# Substitutions in a nanobody against a Micavibrio aryl-sulfate sulfotransferase

The target is an aryl-sulfate sulfotransferase from Micavibrio sp., or possibly one domain of it, and the binder is a 122-residue nanobody. Every structure and outcome here comes from prediction, with no binding measured.

Target sequence: MIKRSVNIQGHATSITLEEEFWHILKAISKKTKRPIRQIVAELDEKKAPEDNLSSAIRVFVLKSVQDGSLD

Starting nanobody: QVQLVESGGGSVQPGGSLRLSCVVSGYTVSKGLNGWFRQVPGKGLEWVSGIVGRLGDTYYADSVKGRFTISQDNAKNTVYLQMNSLKPEDTAMYYCAAYVLDLRKYEILDYWGKGTQVTVSS

Predicted structure:
Amino acid sequence: MIKRSVNIQGHATSITLEEEFWHILKAISKKTKRPIRQIVAELDEKKAPEDNLSSAIRVFVLKSVQDGSLD
Amino acid sequence: QVQLVESGGGSVQPGGSLRLSCVVSGYTVSKGLNGWFRQVPGKGLEWVSGIVGRLGDTYYADSVKGRFTISQDNAKNTVYLQMNSLKPEDTAMYYCAAYVLDLRKYEILDYWGKGTQVTVSS
């Protein structure tokens, strides 16, 4: 598990991801030329208020893999 | 029904090599996040290596980088872990694992094999 602080709209937000998911998130960031904080902020904005941000990130990562976005 | 079956474990002297195989059924390896984990008795599960997507992008824990190589054969639906320059610290039960997003329930499912033992000793 890797804990990282991400700045969203001027507030530091802590996220915790498994190492394997973190690597893929970084790869998506590189491929799409979007900083990780931008991806995370967009996911945080779109998720329901009661949902876990780290879980939203894991779903995003796996959906990207299954859609072929890293190909 | 998803199954992951590991093989290729065994005993080897320090500096030796082993190749682990993970034969997957019920799930297509090129469409998921696949990897190897290991567990030393009395310690937690440690992520070792991952491979993802149709093109097979690879990732490694720092402790194995440069010594281990993960690969996949999409036609055989099989994931491999080539372990070179083995050290006593690599002694562990090695598990093949996969993460898949179930699009029907929108849930992450994780699948695990039974494990294969790797022992590195003089």

Residues are numbered sequentially along each chain, without an antibody numbering scheme.

The starting design sits across two target helices. Its framework residues Phe37 and Trp47 cover the target's Glu19, Glu20 and His23. From CDR3, Leu101, Tyr106 and Ile108 lie along the other helix, around target Val59. The binder's Leu33 and Tyr99 span both helices, while Arg54 in CDR2 forms a salt bridge with the target's terminal Asp71.

Each step is compared with the parent, the best design so far.

## Step 1: G32A

G32A is predicted to improve binding and enters the parent. This CDR1 position only grazes target Val65, before and after, so contacts do not explain the gain. Alanine may steady the loop by restricting its backbone.

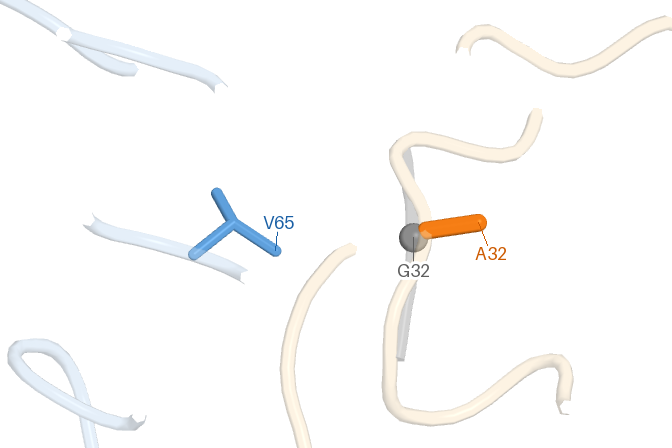
G32A beside target Val65, with the old side chain gray, the new one orange and target residues blue. The close-ups each come from a single predicted structure, whose polar contacts are dashed; the text counts only contacts that most of the models share.

## Step 2: L101I + I108W

L101I + I108W comes out behind in the prediction and is dropped. In CDR3, Ile101 gives up leucine's packing on target Lys63 and its backbone hydrogen bond to Gln66, while Trp108 loses target Val59. The binder's Tyr99 also loses its hydrogen bond to target Glu20. Both side chains remain hydrophobic, so shape may be the problem.

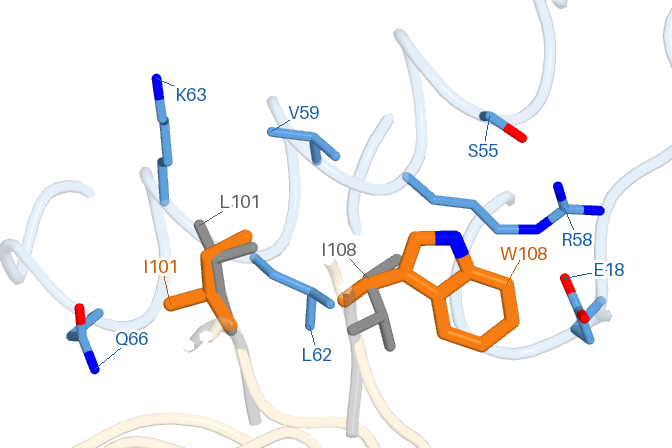
L101I + I108W with target residues including Arg58, Val59, Leu62 and Gln66.

## Step 3: V29I + V52A

V29I + V52A brings a predicted gain, and both are kept. Position 29 in CDR1 has no steady target contact either way. In CDR2, Ala52 retains target Val65 but lets go of Ile24 and Leu70, and binder Asp57 gains a salt bridge to target Lys31. A smaller side chain might let CDR2 settle differently, but neither substitution is tested alone.

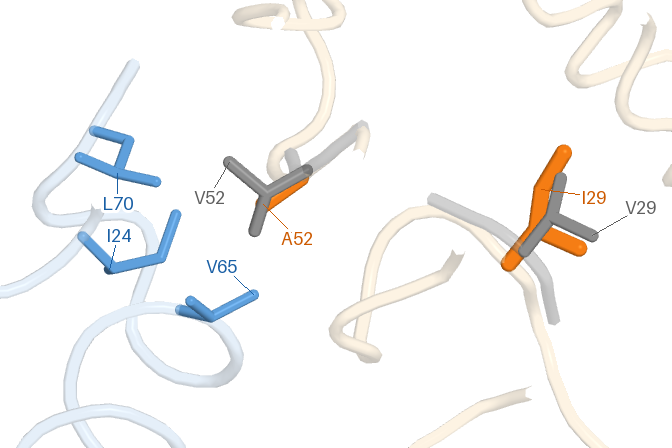
V52A and V29I, with target Ile24, Val65 and Leu70.

## Step 4: G53T + V100Y

G53T + V100Y is expected to be a much weaker binder and is set aside. Tyr100 in CDR3 reaches target Gln66, whereas valine only brushed Leu62. Thr53 loses glycine's light contacts, and neighbouring Arg54 and Leu55 release target Asp71. Threonine may distort a CDR2 turn that suits glycine.

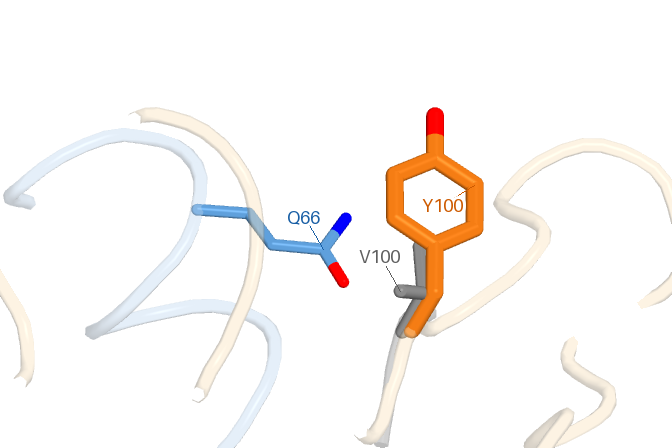
V100Y next to target Gln66.

## Step 5: A52Y + Y59G

A large predicted loss follows A52Y + Y59G, so the parent stands. Tyr52 adds packing on target Ile24 and Leu70. Also in CDR2, Gly59 removes a ring that covered target His23, Ile24 and Ala27. Crowding at 52 or a looser backbone at 59 could outweigh the added contact.

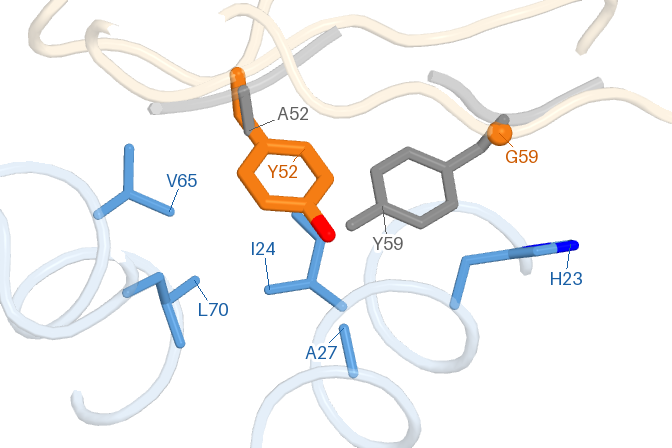
A52Y + Y59G with target His23, Ile24, Ala27, Val65 and Leu70.

## Step 6: A32Q + L101M

A32Q + L101M is predicted to impair binding severely and is discarded. The model cannot place this variant reliably, so its contacts are unknown. Glutamine may be too large beside target Val65, or flexible methionine may fit Val59, Leu62 and Lys63 less well than leucine.

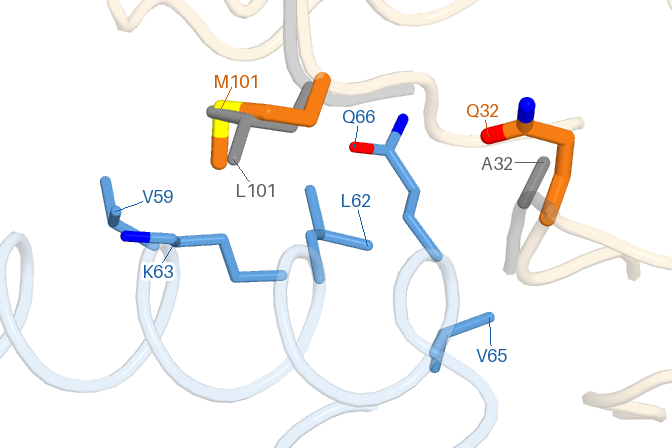
L101M and A32Q with target Val59, Leu62, Lys63, Val65 and Gln66.

## Step 7: L55I + Y99I

L55I + Y99I falls far behind in the prediction and is not kept. Ile55 still touches target Asp71 and adds a backbone hydrogen bond to it. Ile99 keeps tyrosine's packing partners but has no hydroxyl to donate to target Glu20, which binder Phe37 also leaves. That missing polar anchor is a plausible cause.

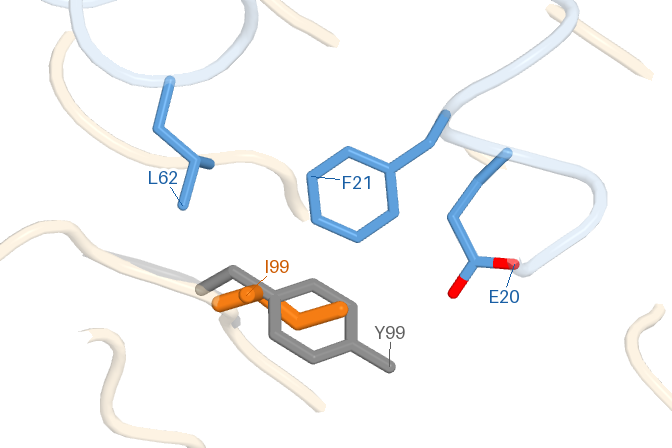
Y99I among target Glu20, Phe21 and Leu62.

## Step 8: Y59M + Y99F

The parent also stays after Y59M + Y99F, a predicted loss. Met59 trades target Ala27 for Glu20. Phe99 keeps the ring against target Phe21 and Leu62 but loses Glu20 altogether, and binder Asp57 loses its salt bridge. Tyrosine's hydroxyl again looks useful, although Met59 may share responsibility.

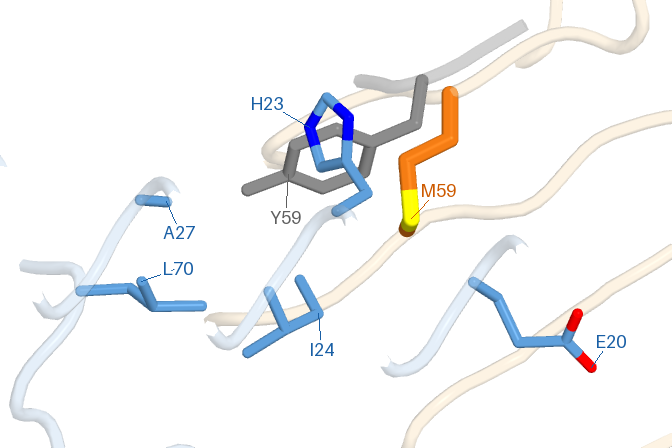
Y59M with target Glu20, His23, Ile24, Ala27 and Leu70.

## Step 9: R54S + Y106D

R54S + Y106D is expected to bind far more weakly and is dropped. Ser54 hydrogen-bonds to the backbone of target Gly68, but arginine's bonds to Asp71 are gone. Asp106 swaps packing on target Val59 for a salt bridge to Lys63. Exposed ion pairs compete with water and may repay little of such losses.

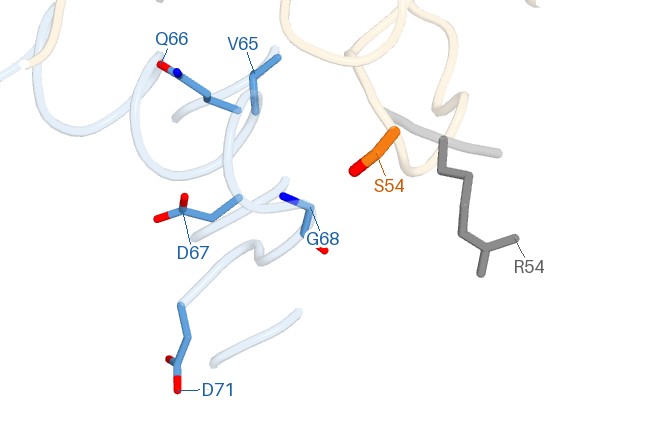
R54S near target Gln66, Gly68 and Asp71.

## Step 10: A32K + L101F

With A32K + L101F comes a large predicted loss, leaving the parent unchanged. No dependable binding arrangement emerges. The same positions changed in step 6, and extra bulk near target Val65 or Leu62 is a possible reason, though the two effects cannot be separated.

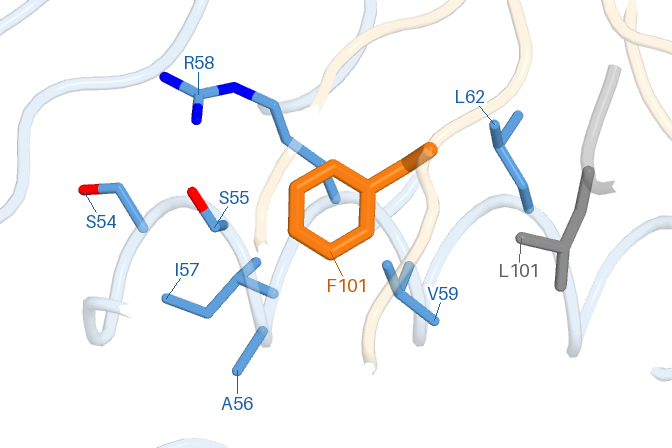
L101F laid onto the parent's pose, with target residues including Arg58, Val59 and Leu62.

## Step 11: Y59S + L103R

Y59S + L103R comes out ahead in the prediction and becomes the parent. In CDR3, Leu103 touched only target Lys63. Arg103 also hydrogen-bonds to Gln66 and forms a salt bridge with Asp67, despite lying near Lys63's like charge. Ser59 keeps only target His23, while binder Ala52 and Leu33 regain target Ile24 and Leu62, respectively. Either the polar bonds or this repacking could be responsible.

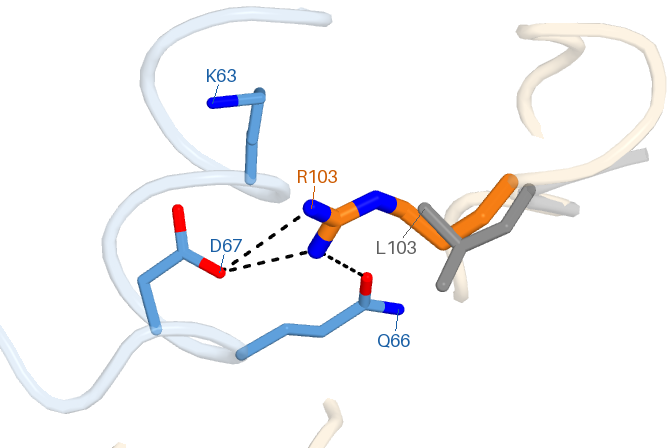
L103R with target Lys63, Gln66 and Asp67.

## Step 12: G53H + R103K

G53H + R103K is predicted to impair binding and is not retained. Lys103 preserves the salt bridge to target Asp67 but loses Gln66 and Lys63. His53 finds no steady partner, and nearby CDR2 contacts shift, as they did with threonine. The binder's Lys31 also loses its hydrogen bond to the backbone of target Gln66.

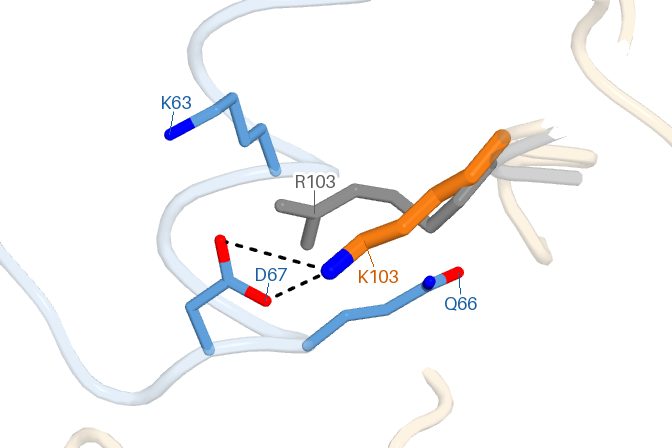
R103K with target Lys63, Gln66 and Asp67.

## Step 13: G53R + L101I

G53R + L101I lands far behind the parent in the prediction and is discarded. Its placement is too uncertain to read contacts from. Arginine may overfill glycine's space near target Val65 and Asp71, and isoleucine may disturb the packing around Leu62.

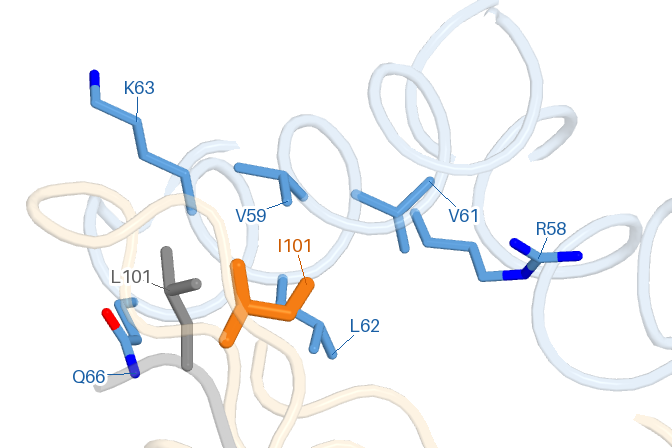
L101I laid onto the parent's pose, near target Val59, Leu62, Lys63 and Gln66.

## Step 14: A52V + L55F

A52V + L55F is expected to be a far weaker binder, and the parent remains. Again the model settles on no reliable complex. Valine was accommodated at 52 in the starting design, which casts suspicion on phenylalanine beside target Asp71, though the surrounding binder has since changed.

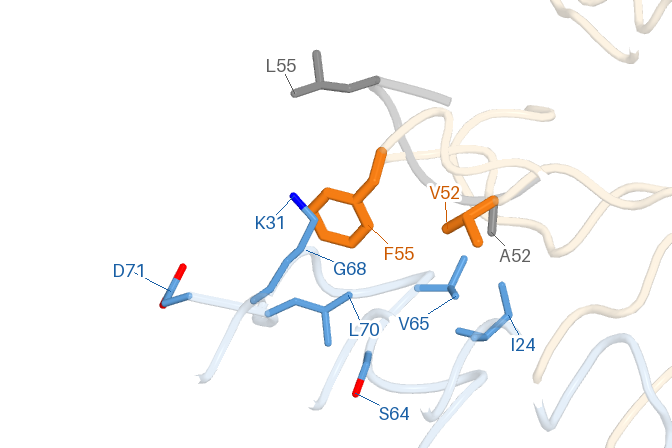
A52V + L55F with target residues including Ile24, Val65, Leu70 and Asp71.

## Step 15: S59A + Y99N

S59A + Y99N gives a predicted loss and is set aside. The nanobody docks differently: position 59 moves from target His23 to Lys63, and position 99 leaves Glu20, Phe21 and Leu62 for Val65 and Gln66. Asparagine may be too short to tie the helices together as tyrosine does.

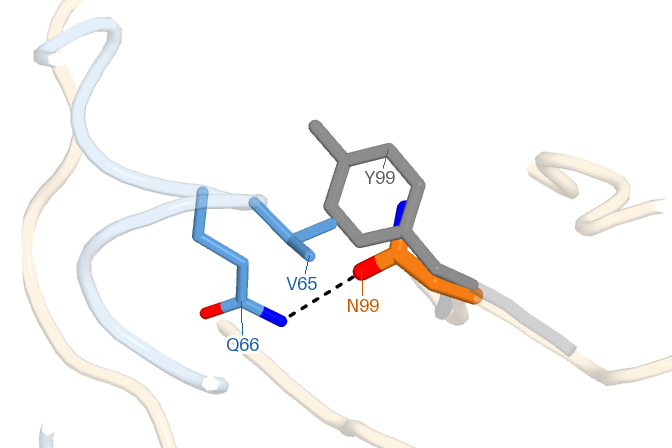
Y99N near target Val65 and Gln66, with the parent laid onto the new pose.

## Step 16: A32V + Y106M

A32V + Y106M is predicted to impair binding greatly and is dropped. Val32, like alanine, only skims target Val65, and Met106 loosens tyrosine's hold on Val59. Binder Lys31 loses its hydrogen bond to target Gln66, and Arg54 its salt bridge to Asp71. Valine could be displacing the neighbouring loops.

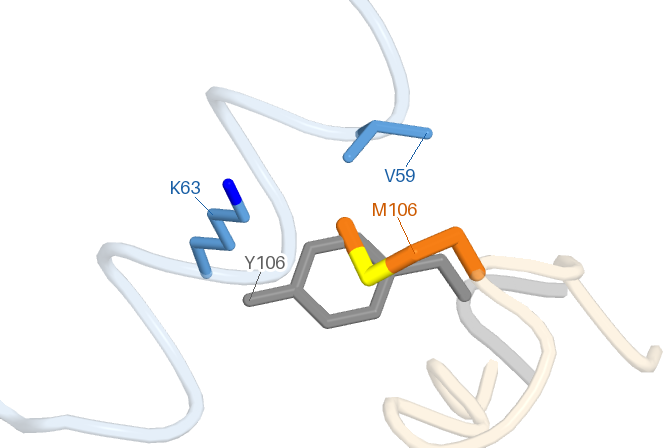
Y106M with target Val59 and Lys63.

## Step 17: R103N

R103N comes out about level in the prediction, and the parent keeps arginine. Asn103 retains the hydrogen bond to target Gln66 while shedding the packing, the Asp67 salt bridge and the like-charge approach to Lys63. The salt bridge therefore seems dispensable, perhaps because repulsion offsets it.

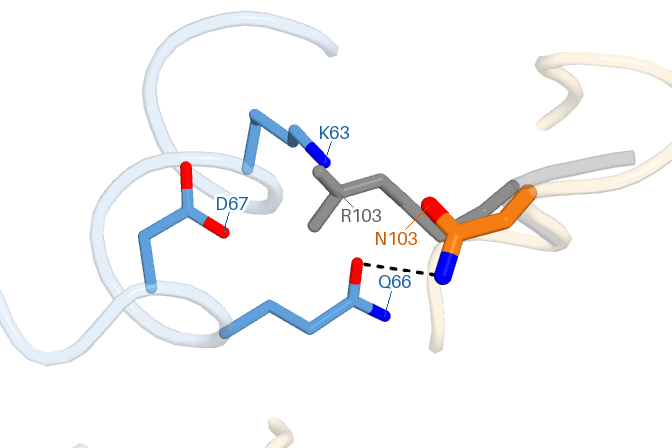
R103N with target Lys63, Gln66 and Asp67.

## The final design

The best design comes from step 11 and carries V29I + G32A + V52A + Y59S + L103R. It is expected to be a much stronger binder than the start, and its interface is modelled with confidence.

Final nanobody: QVQLVESGGGSVQPGGSLRLSCVVSGYTISKALNGWFRQVPGKGLEWVSGIAGRLGDTSYADSVKGRFTISQDNAKNTVYLQMNSLKPEDTAMYYCAAYVLDRRKYEILDYWGKGTQVTVSS

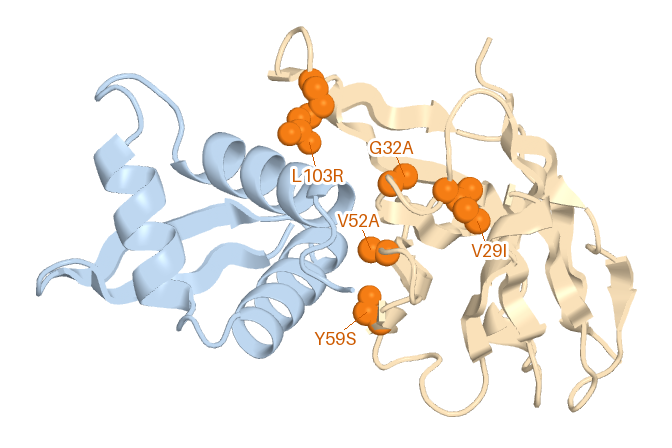
The final complex, with the target pale blue, the binder pale orange and side chains that differ from the start as orange spheres.

## What this target wants

The predictions favor a hydrophobic centre, with binder Leu33, Tyr99, Leu101, Tyr106 and Ile108 covering target Phe21, Ile24, Val59 and Leu62. Framework Phe37 and Trp47 sit alongside, untested here. Tyrosine suits position 99, apparently because it combines packing with a hydrogen bond to target Glu20.

At the edge, they favor binder Arg54 and Leu55 against target Asp71, and a hydrogen-bond partner for target Gln66 at binder position 103, where charge appears optional. Small residues fare best at 32, 52 and 53: alanine, alanine and glycine. Serine is accommodated at 59.

The predictions argue against enlarging those small residues, reshaping Leu101, or trading established packing for an exposed salt bridge. Most of this rests on paired substitutions, and G32A is the only predicted gain traced to a single change.